# Reshaping a nanobody against a WW domain-containing protein

The nanobody covers a patch of aromatic rings, prolines and leucines, edged by polar side chains, on a WW domain-containing protein from Pseudomonadota. All structures and effects on binding here come from prediction and are presumably reasonable guesses, but none is measured.

Target: MTTASSLPPAWNQAPTDFNWCAQDENGDWYWYSVPPEPSIGGGVWRSHSRHQQFACPGTPNPNWLYSLRTRP

Starting nanobody: DVQLVESGGGSVQAGGSLRLSCAASGKTIYGLSMGWFRQAPGKEREGVAAGASVLGRTYYADSVKGRFTVSLDNAENTVYLQMNSLKPEDTALYYCAAGQLPPEGHLKPEEYDYWGQGTQVTVSS

Computed backbone of the complex, before any changes:
Amino acid sequence: MTTASSLPPAWNQAPTDFNWCAQDENGDWYWYSVPPEPSIGGGVWRSHSRHQQFACPGTPNPNWLYSLRTRP
Amino acid sequence: DVQLVESGGGSVQAGGSLRLSCAASGKTIYGLSMGWFRQAPGKEREGVAAGASVLGRTYYADSVKGRFTVSLDNAENTVYLQMNSLKPEDTALYYCAAGQLPPEGHLKPEEYDYWGQGTQVTVSS
């Protein structure tokens, strides 16, 4: 479900094999090739740099923990 | 997209226990909200318990707090509901459901997209 703070990036923009996306607390969206893990105190989703790719900026999201999506 | 199959229902005496299972396929439960709902005859479907394994969070209806425990097993892609101290008013058809992680309304049926067939729980006095 899309929150009121921002819309997720479109899946047709995702790199091949990047089947996950999530928004950090600061509003930035990233694509992931493996399931990321939340760093609750840090406000960011974590993964190895080769499994993470910047997607787009967005509005800061205090509900960032609920932003994890899989490619439909 | 996600298939859910419940099992573990049955009949027990008041004060007894049952453990429900919900096997998921099609997608990992890691990125989903998983919920248990129930519906007694003549009543609306109500949320019982829910969990989001990626967040390590669980949610319970007030009527079941302290008696029911939801748990999620990512390796088996399965969700469980441990029901202890069962009461006759717990008698219902219990459903497993899956949806995207909602920021609130974790026990609201409208937040869930995929539903199992249900498993009957009957608690006699």
């Amino acid at each position: 479900m899309t929150t009121a703070s921002s819309l997720p990036p479109a899946w047709n923009q995702a790199p091949t094999d990047f089947n996950w996306c999530a928004q950090d607390e600061n509003g930035d969206w990233y694509w992931y090739s493996v399931p990321p893990e939340p760093s609750i105190g840090g406000g960011v989703w974590r993964s190895h740099s080769r499994h993470q790719q910047f997607a787009c900026p967005g509005t800061p999201n205090p509900n960032w923990l609920y932003s994890l999506r899989t490619r439909p | 997209d996600v298939q859910l199959v419940e099992s573990g229902g049955g009949s027990v005496q008041a004060g007894g226990s049952l453990r429900l299972s919900c096997a998921a396929s099609g997608k990992t439960i890691y990125g989903l909200s998983m919920g248990w709902f129930r519906q007694a005859p003549g009543k609306e479907r109500e949320g019982v318990a829910a969990g989001a394994s990626v967040l390590g969070r669980t949610y319970y209806a007030d009527s079941v707090k302290g008696r029911f425990t939801v748990s999620l097993d990512n390796a088996e892609n399965t969700v469980y509901l441990q029901m202890n101290s069962l009461k006759p008013e717990d008698t219902a058809l219990y459903y497993c459901a899956a949806g995207q992680l909602p920021p609130e309304g974790h026990l609201k049926p409208e937040e869930y997209d995929y539903w199992g067939q249900g498993t009957q729980v009957t608690v006699s006095s």

Numbering runs sequentially along each chain, without an antibody scheme. The nanobody's CDR1 loop meets target Trp20, Pro35, Pro36, Leu68 and Thr70. CDR2 reaches Trp45, Leu65, Tyr66 and Leu68, while CDR3 meets Asn63, Tyr66 and Arg69. Each design makes one replacement in the best design so far and is compared with it.

## 1. G31R

Gly31 in the binder's CDR1 grazes target Trp20 and Leu68. With arginine here, the design is predicted to bind worse, and the model finds no reliable pose. A long, charged side chain may not fit so near these hydrophobic residues. Glycine stays.

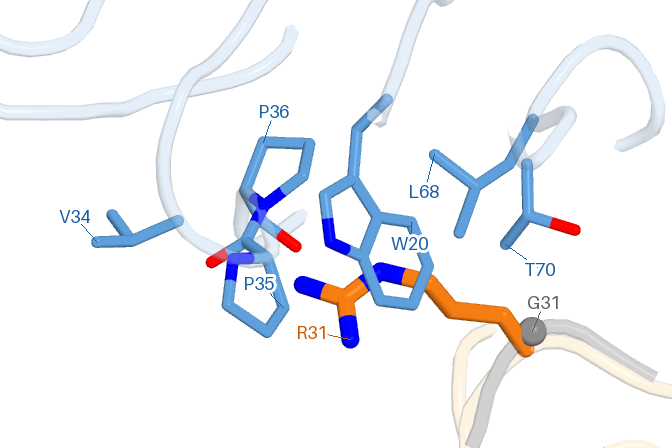
G31R laid onto the earlier pose near target Trp20, Pro35 and Leu68, with the old side chain gray, the new one orange and target residues blue. Only one of the repeated predictions is pictured each time, with dashes for its possible hydrogen bonds; only those that persist from model to model count as bonds in the text.

## 2. Y59R

Binder Tyr59 in CDR2 hydrogen-bonds to target Tyr66. The calculation disfavors arginine, and the complex has no dependable arrangement. Arginine can donate hydrogen bonds, but perhaps cannot match the shape of the neutral ring, so tyrosine remains.

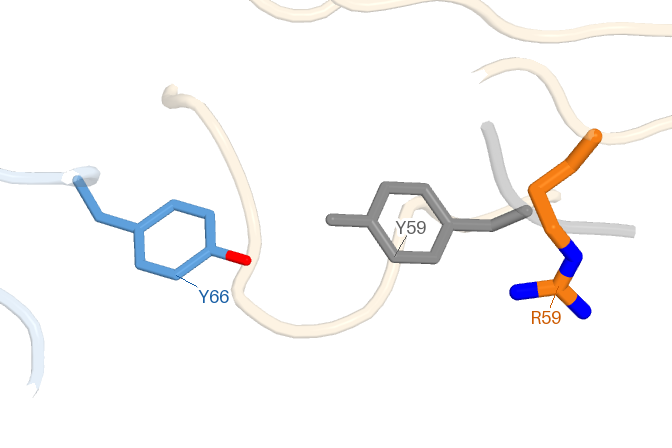
Y59R beside target Tyr66.

## 3. R57L

Arg57, also in CDR2, makes another hydrogen bond to target Tyr66. The leucine variant is a poorer predicted binder and is set aside. Its placement is uncertain, and leucine's side chain cannot hydrogen-bond, which may matter at this stage.

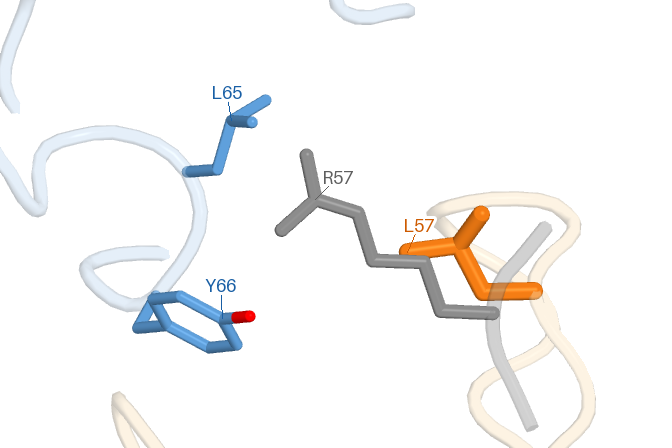
R57L with target Leu65 and Tyr66.

## 4. S33L

Ser33 in CDR1 has no consistent contact with the target. Leucine is computed to be favorable and is carried forward. It makes no lasting contact either, so the interface does not explain the gain; it might help support the binding loops.

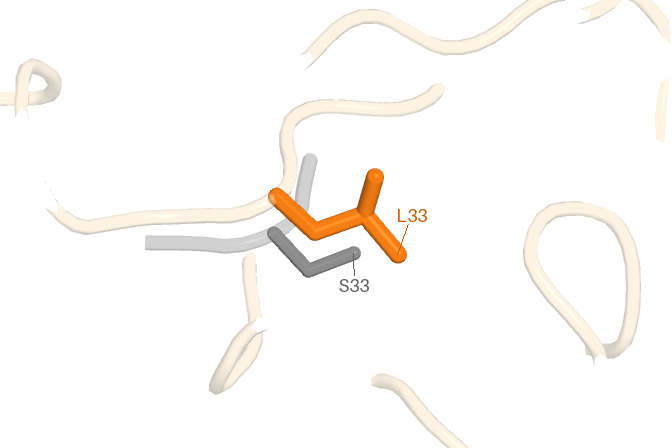
S33L, with no target residue near enough to draw.

## 5. P102V

Pro102 in CDR3 only brushes target Tyr66. The valine design is predicted to bind better and becomes the best design so far. The contact remains just as faint. One possibility is that removing proline's backbone constraint lets the loop settle more comfortably.

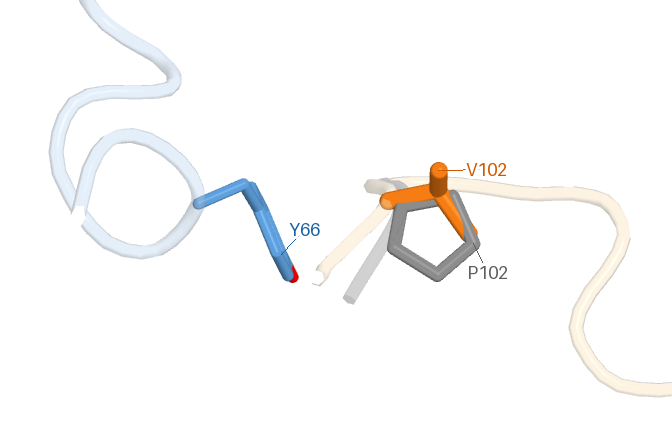
P102V near target Tyr66.

## 6. P103Y

The next binder residue, Pro103, rests against target Asn63 and Tyr66. Tyrosine is strongly disfavored by the calculation, and proline stays. The new ring touches the same two residues, which suggests that the cost lies in added bulk or lost loop rigidity.

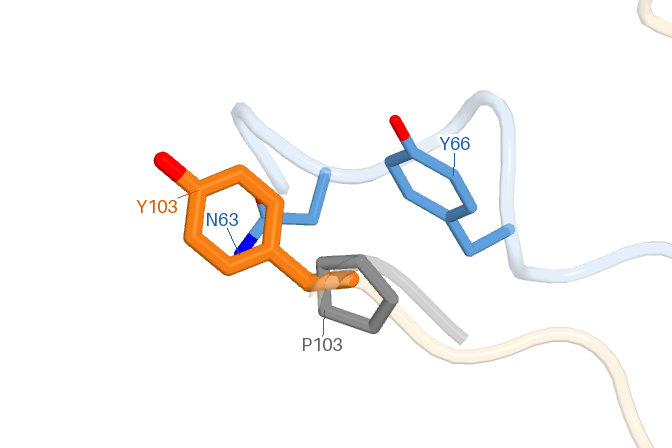
P103Y with target Asn63 and Tyr66.

## 7. A52I

Ala52 in CDR2 makes no sustained contact with the target. Isoleucine gives a better predicted binder and joins Leu33 and Val102 in the best design so far. It packs against target Tyr66, probably filling a gap beside the ring that alanine is too short to reach across.

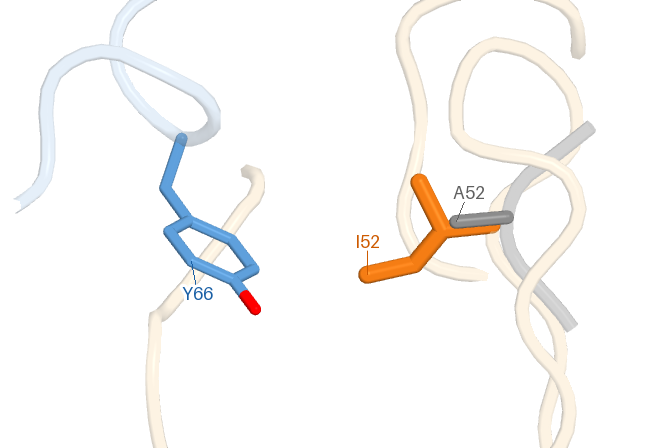
A52I next to target Tyr66.

## 8. K108D

Lys108 in CDR3 has no regular partner on the target. Aspartate leaves predicted binding about the same, and lysine is retained. The new residue also stays clear of the target, which may be why reversing the charge matters little.

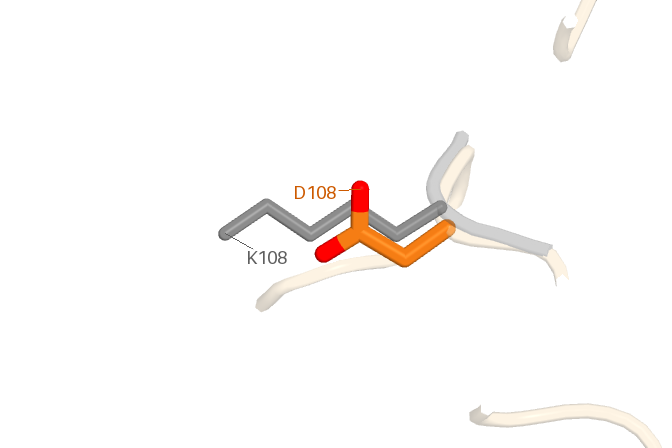
K108D, with no target residue within drawing range.

## 9. I52R

Binder Ile52 lies against target Tyr66. With arginine, the design is predicted to bind far worse, and no trustworthy pose emerges. A space that suits a compact hydrophobic group probably accommodates a long, charged one poorly. Isoleucine stays.

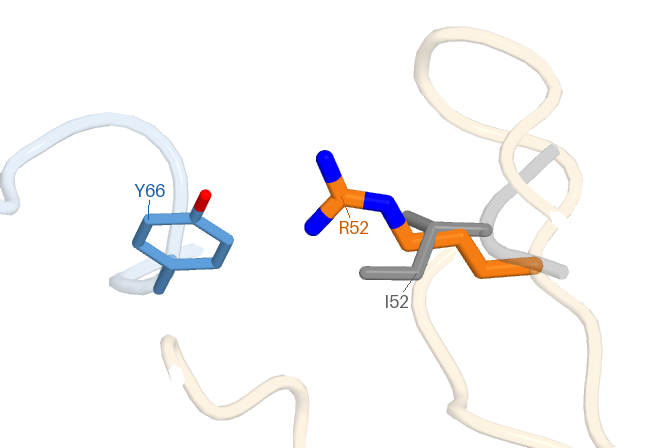
I52R near target Tyr66.

## 10. R57L

Binder Arg57 still hydrogen-bonds to target Tyr66, now in a design carrying Leu33, Val102 and Ile52. This time the calculation is roughly indifferent to leucine, and arginine is kept. Leucine loses the bond and only skims the ring. The intervening replacements may have made that bond dispensable, a reminder that an effect can depend on its background.

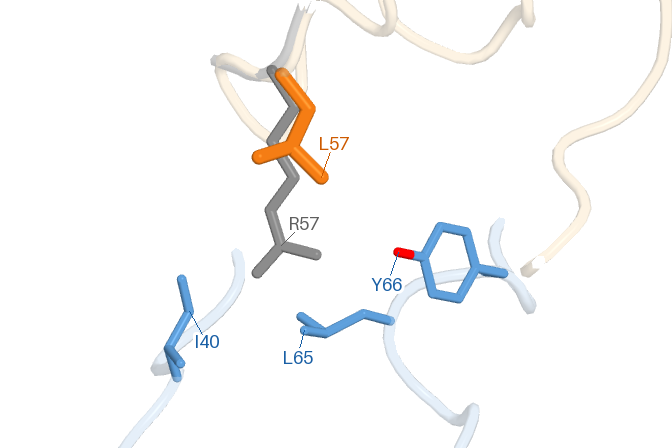
R57L among target Ile40, Leu65 and Tyr66.

## 11. V54L

Val54 in CDR2 nestles against target Trp45 and Leu68. Leucine is computed to be unfavorable and is dropped. It keeps Trp45 but trades Leu68 for Pro38. Both side chains are hydrophobic, so valine's shorter shape seems to be what suits this spot.

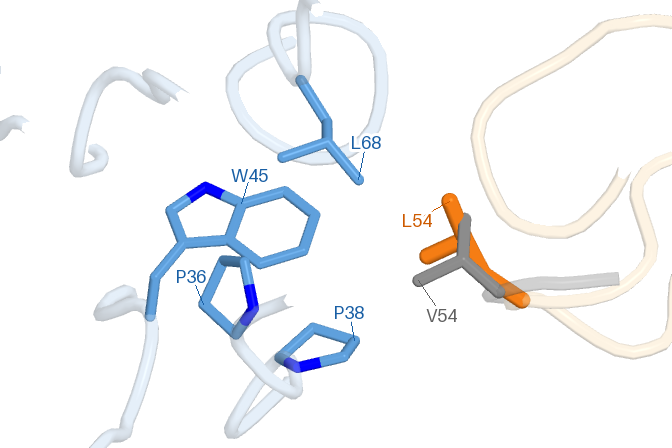
V54L with target Pro38, Trp45 and Leu68.

## 12. I52T

Threonine replaces binder Ile52, which packs against target Tyr66. The result is a poorer predicted binder, so isoleucine remains. Threonine is similarly branched, but smaller and more polar, and it loses steady contact with the ring. Together with alanine and arginine, it points to a need for medium hydrophobic bulk.

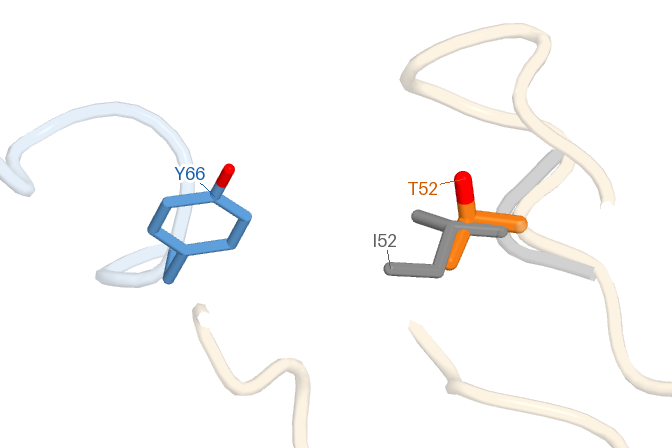
I52T beside target Tyr66.

## 13. P103L

Leucine takes the place of binder Pro103, which contacts target Asn63 and Tyr66. The calculation disfavors it, though less than tyrosine, and proline is retained. Both contacts survive, and the backbone of binder Leu101 even gains a hydrogen bond to target Arg69. An extra bond apparently cannot make up for proline's compact, rigid shape.

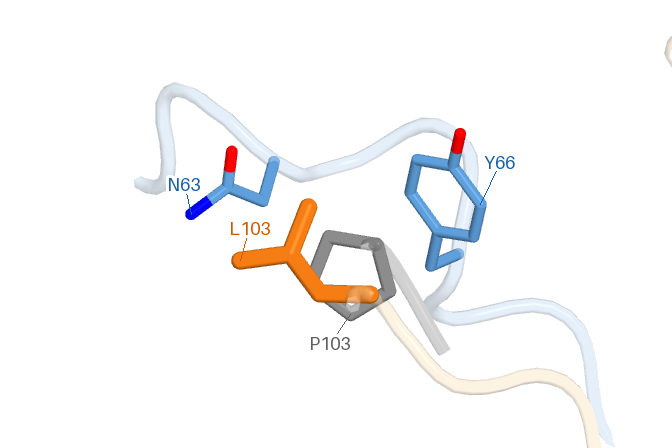
P103L against target Asn63 and Tyr66.

## 14. Y30F

Tyr30 in CDR1 packs against target Trp20, Pro35 and Leu68 and hydrogen-bonds to the backbone of Pro36. The phenylalanine design is predicted to bind worse and is not kept. Lacking the hydroxyl, it holds Trp20 and Pro35 but loses the bond and the Leu68 contact. The hydroxyl may help position the whole ring.

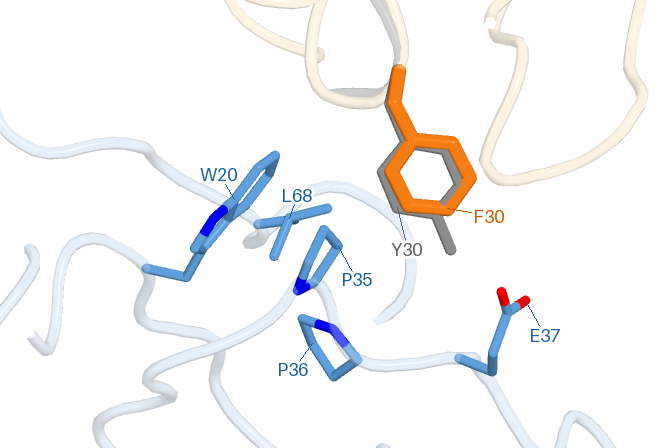
Y30F amid target Trp20, Pro35, Pro36 and Leu68.

## 15. L55K

Leu55 in CDR2 lies against target Leu65 and Tyr66. Lysine is computed to be highly unfavorable, so leucine stays. Lysine keeps both contacts and adds a hydrogen bond to Tyr66, but the bonds from binder Lys27 to target Thr70 and from binder Arg57 to Tyr66 disappear. A charge on this hydrophobic patch may unsettle the wider interface.

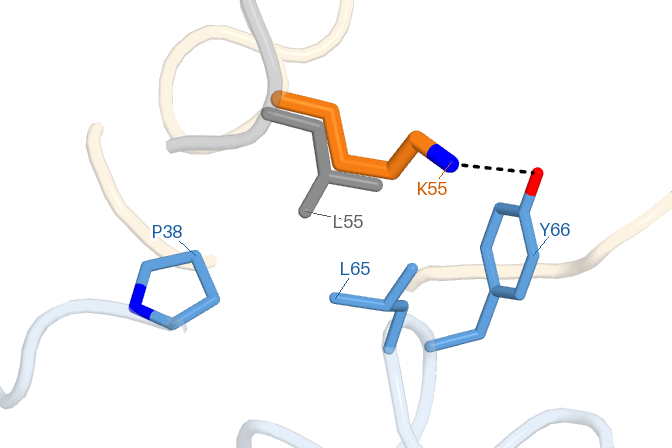
L55K with target Pro38, Leu65 and Tyr66.

## 16. Y30W

Tryptophan replaces binder Tyr30, the ring that touches target Trp20, Pro35 and Leu68 and bonds to Pro36. This design is a poorer predicted binder, and tyrosine remains. Tryptophan preserves the backbone bond and the Trp20 and Pro35 contacts, but meets Glu37 instead of Leu68. The bond alone seems insufficient when the ring fits differently.

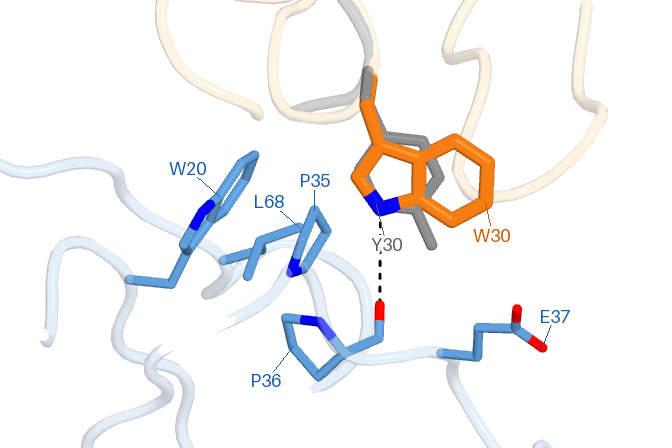
Y30W with target Trp20, Pro35, Pro36, Glu37 and Leu68.

## 17. H106M

His106 in CDR3, initially packed against target Tyr66, now touches it only lightly. Methionine is computed to be about neutral, and histidine is kept. The flexible side chain does pack against the ring, but this additional contact appears to contribute little.

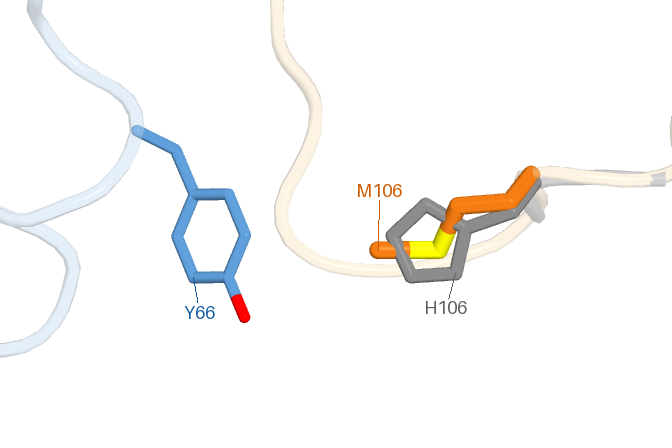
H106M near target Tyr66.

## 18. Y30Q

Glutamine stands in for binder Tyr30, with its contacts to target Trp20, Pro35, Pro36 and Leu68. The design is predicted to bind much worse and is discarded. Only the Pro35 contact survives, and binder Lys27 loses its bond to target Thr70. A flexible polar side chain probably cannot seat CDR1 as an aromatic ring does.

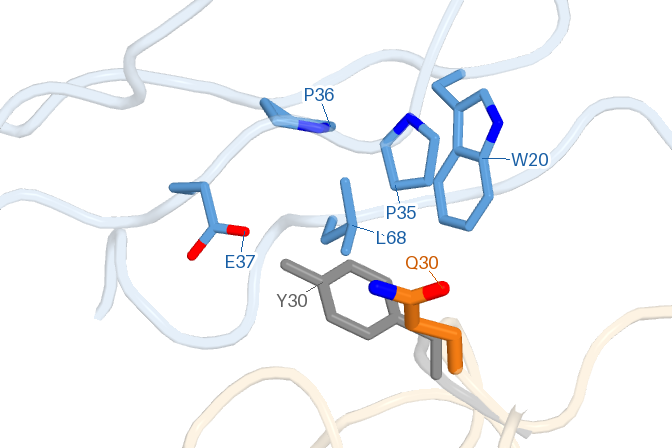
Y30Q among target Trp20, Pro35, Pro36 and Leu68.

## What this target wants from a binder

The best design overall comes from design 7 and carries S33L, A52I and P102V. It has a confidently modelled interface and is predicted to bind far better than the starting nanobody.

Final nanobody: DVQLVESGGGSVQAGGSLRLSCAASGKTIYGLLMGWFRQAPGKEREGVAAGISVLGRTYYADSVKGRFTVSLDNAENTVYLQMNSLKPEDTALYYCAAGQLVPEGHLKPEEYDYWGQGTQVTVSS

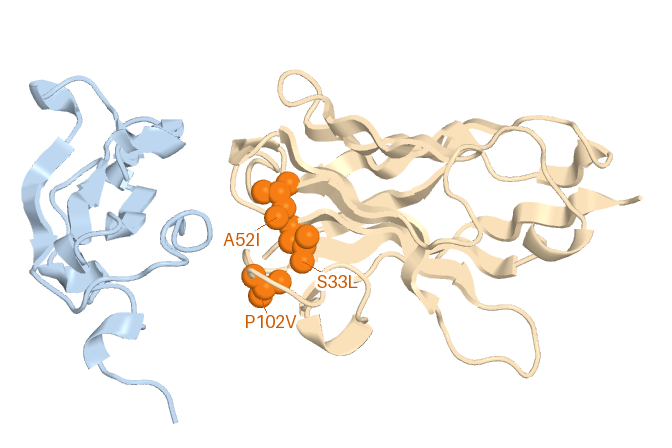
The final complex, with the target pale blue, the binder pale orange and the side chains that differ from the start as orange spheres.

The predictions favor close hydrophobic packing around target Tyr66, supplied by binder Ile52, Leu55, Leu101 and Pro103. Position 52 does best with a medium hydrophobic side chain, 55 with leucine rather than lysine, and 103 with proline. Nearby, compact Val54 fits target Trp45 and Leu68. At position 30, the calculation prefers tyrosine, the only residue tried that both reaches target Leu68 and bonds to the Pro36 backbone. Leu33 and Val102 are also favored despite little or no direct contact.

Binder Thr28 packs against target Trp20, and Lys27 and Gln100 hydrogen-bond to target Thr70 and Arg69, respectively, though none of the three is varied here. Binder positions 106 and 108 tolerate the replacements tried, as does 57 in the improved background.

The predictions argue against long, positively charged side chains at binder positions 31, 52, 55 and 59, and against larger ones at 54 and 103. They reward a matching shape more consistently than an extra contact or hydrogen bond.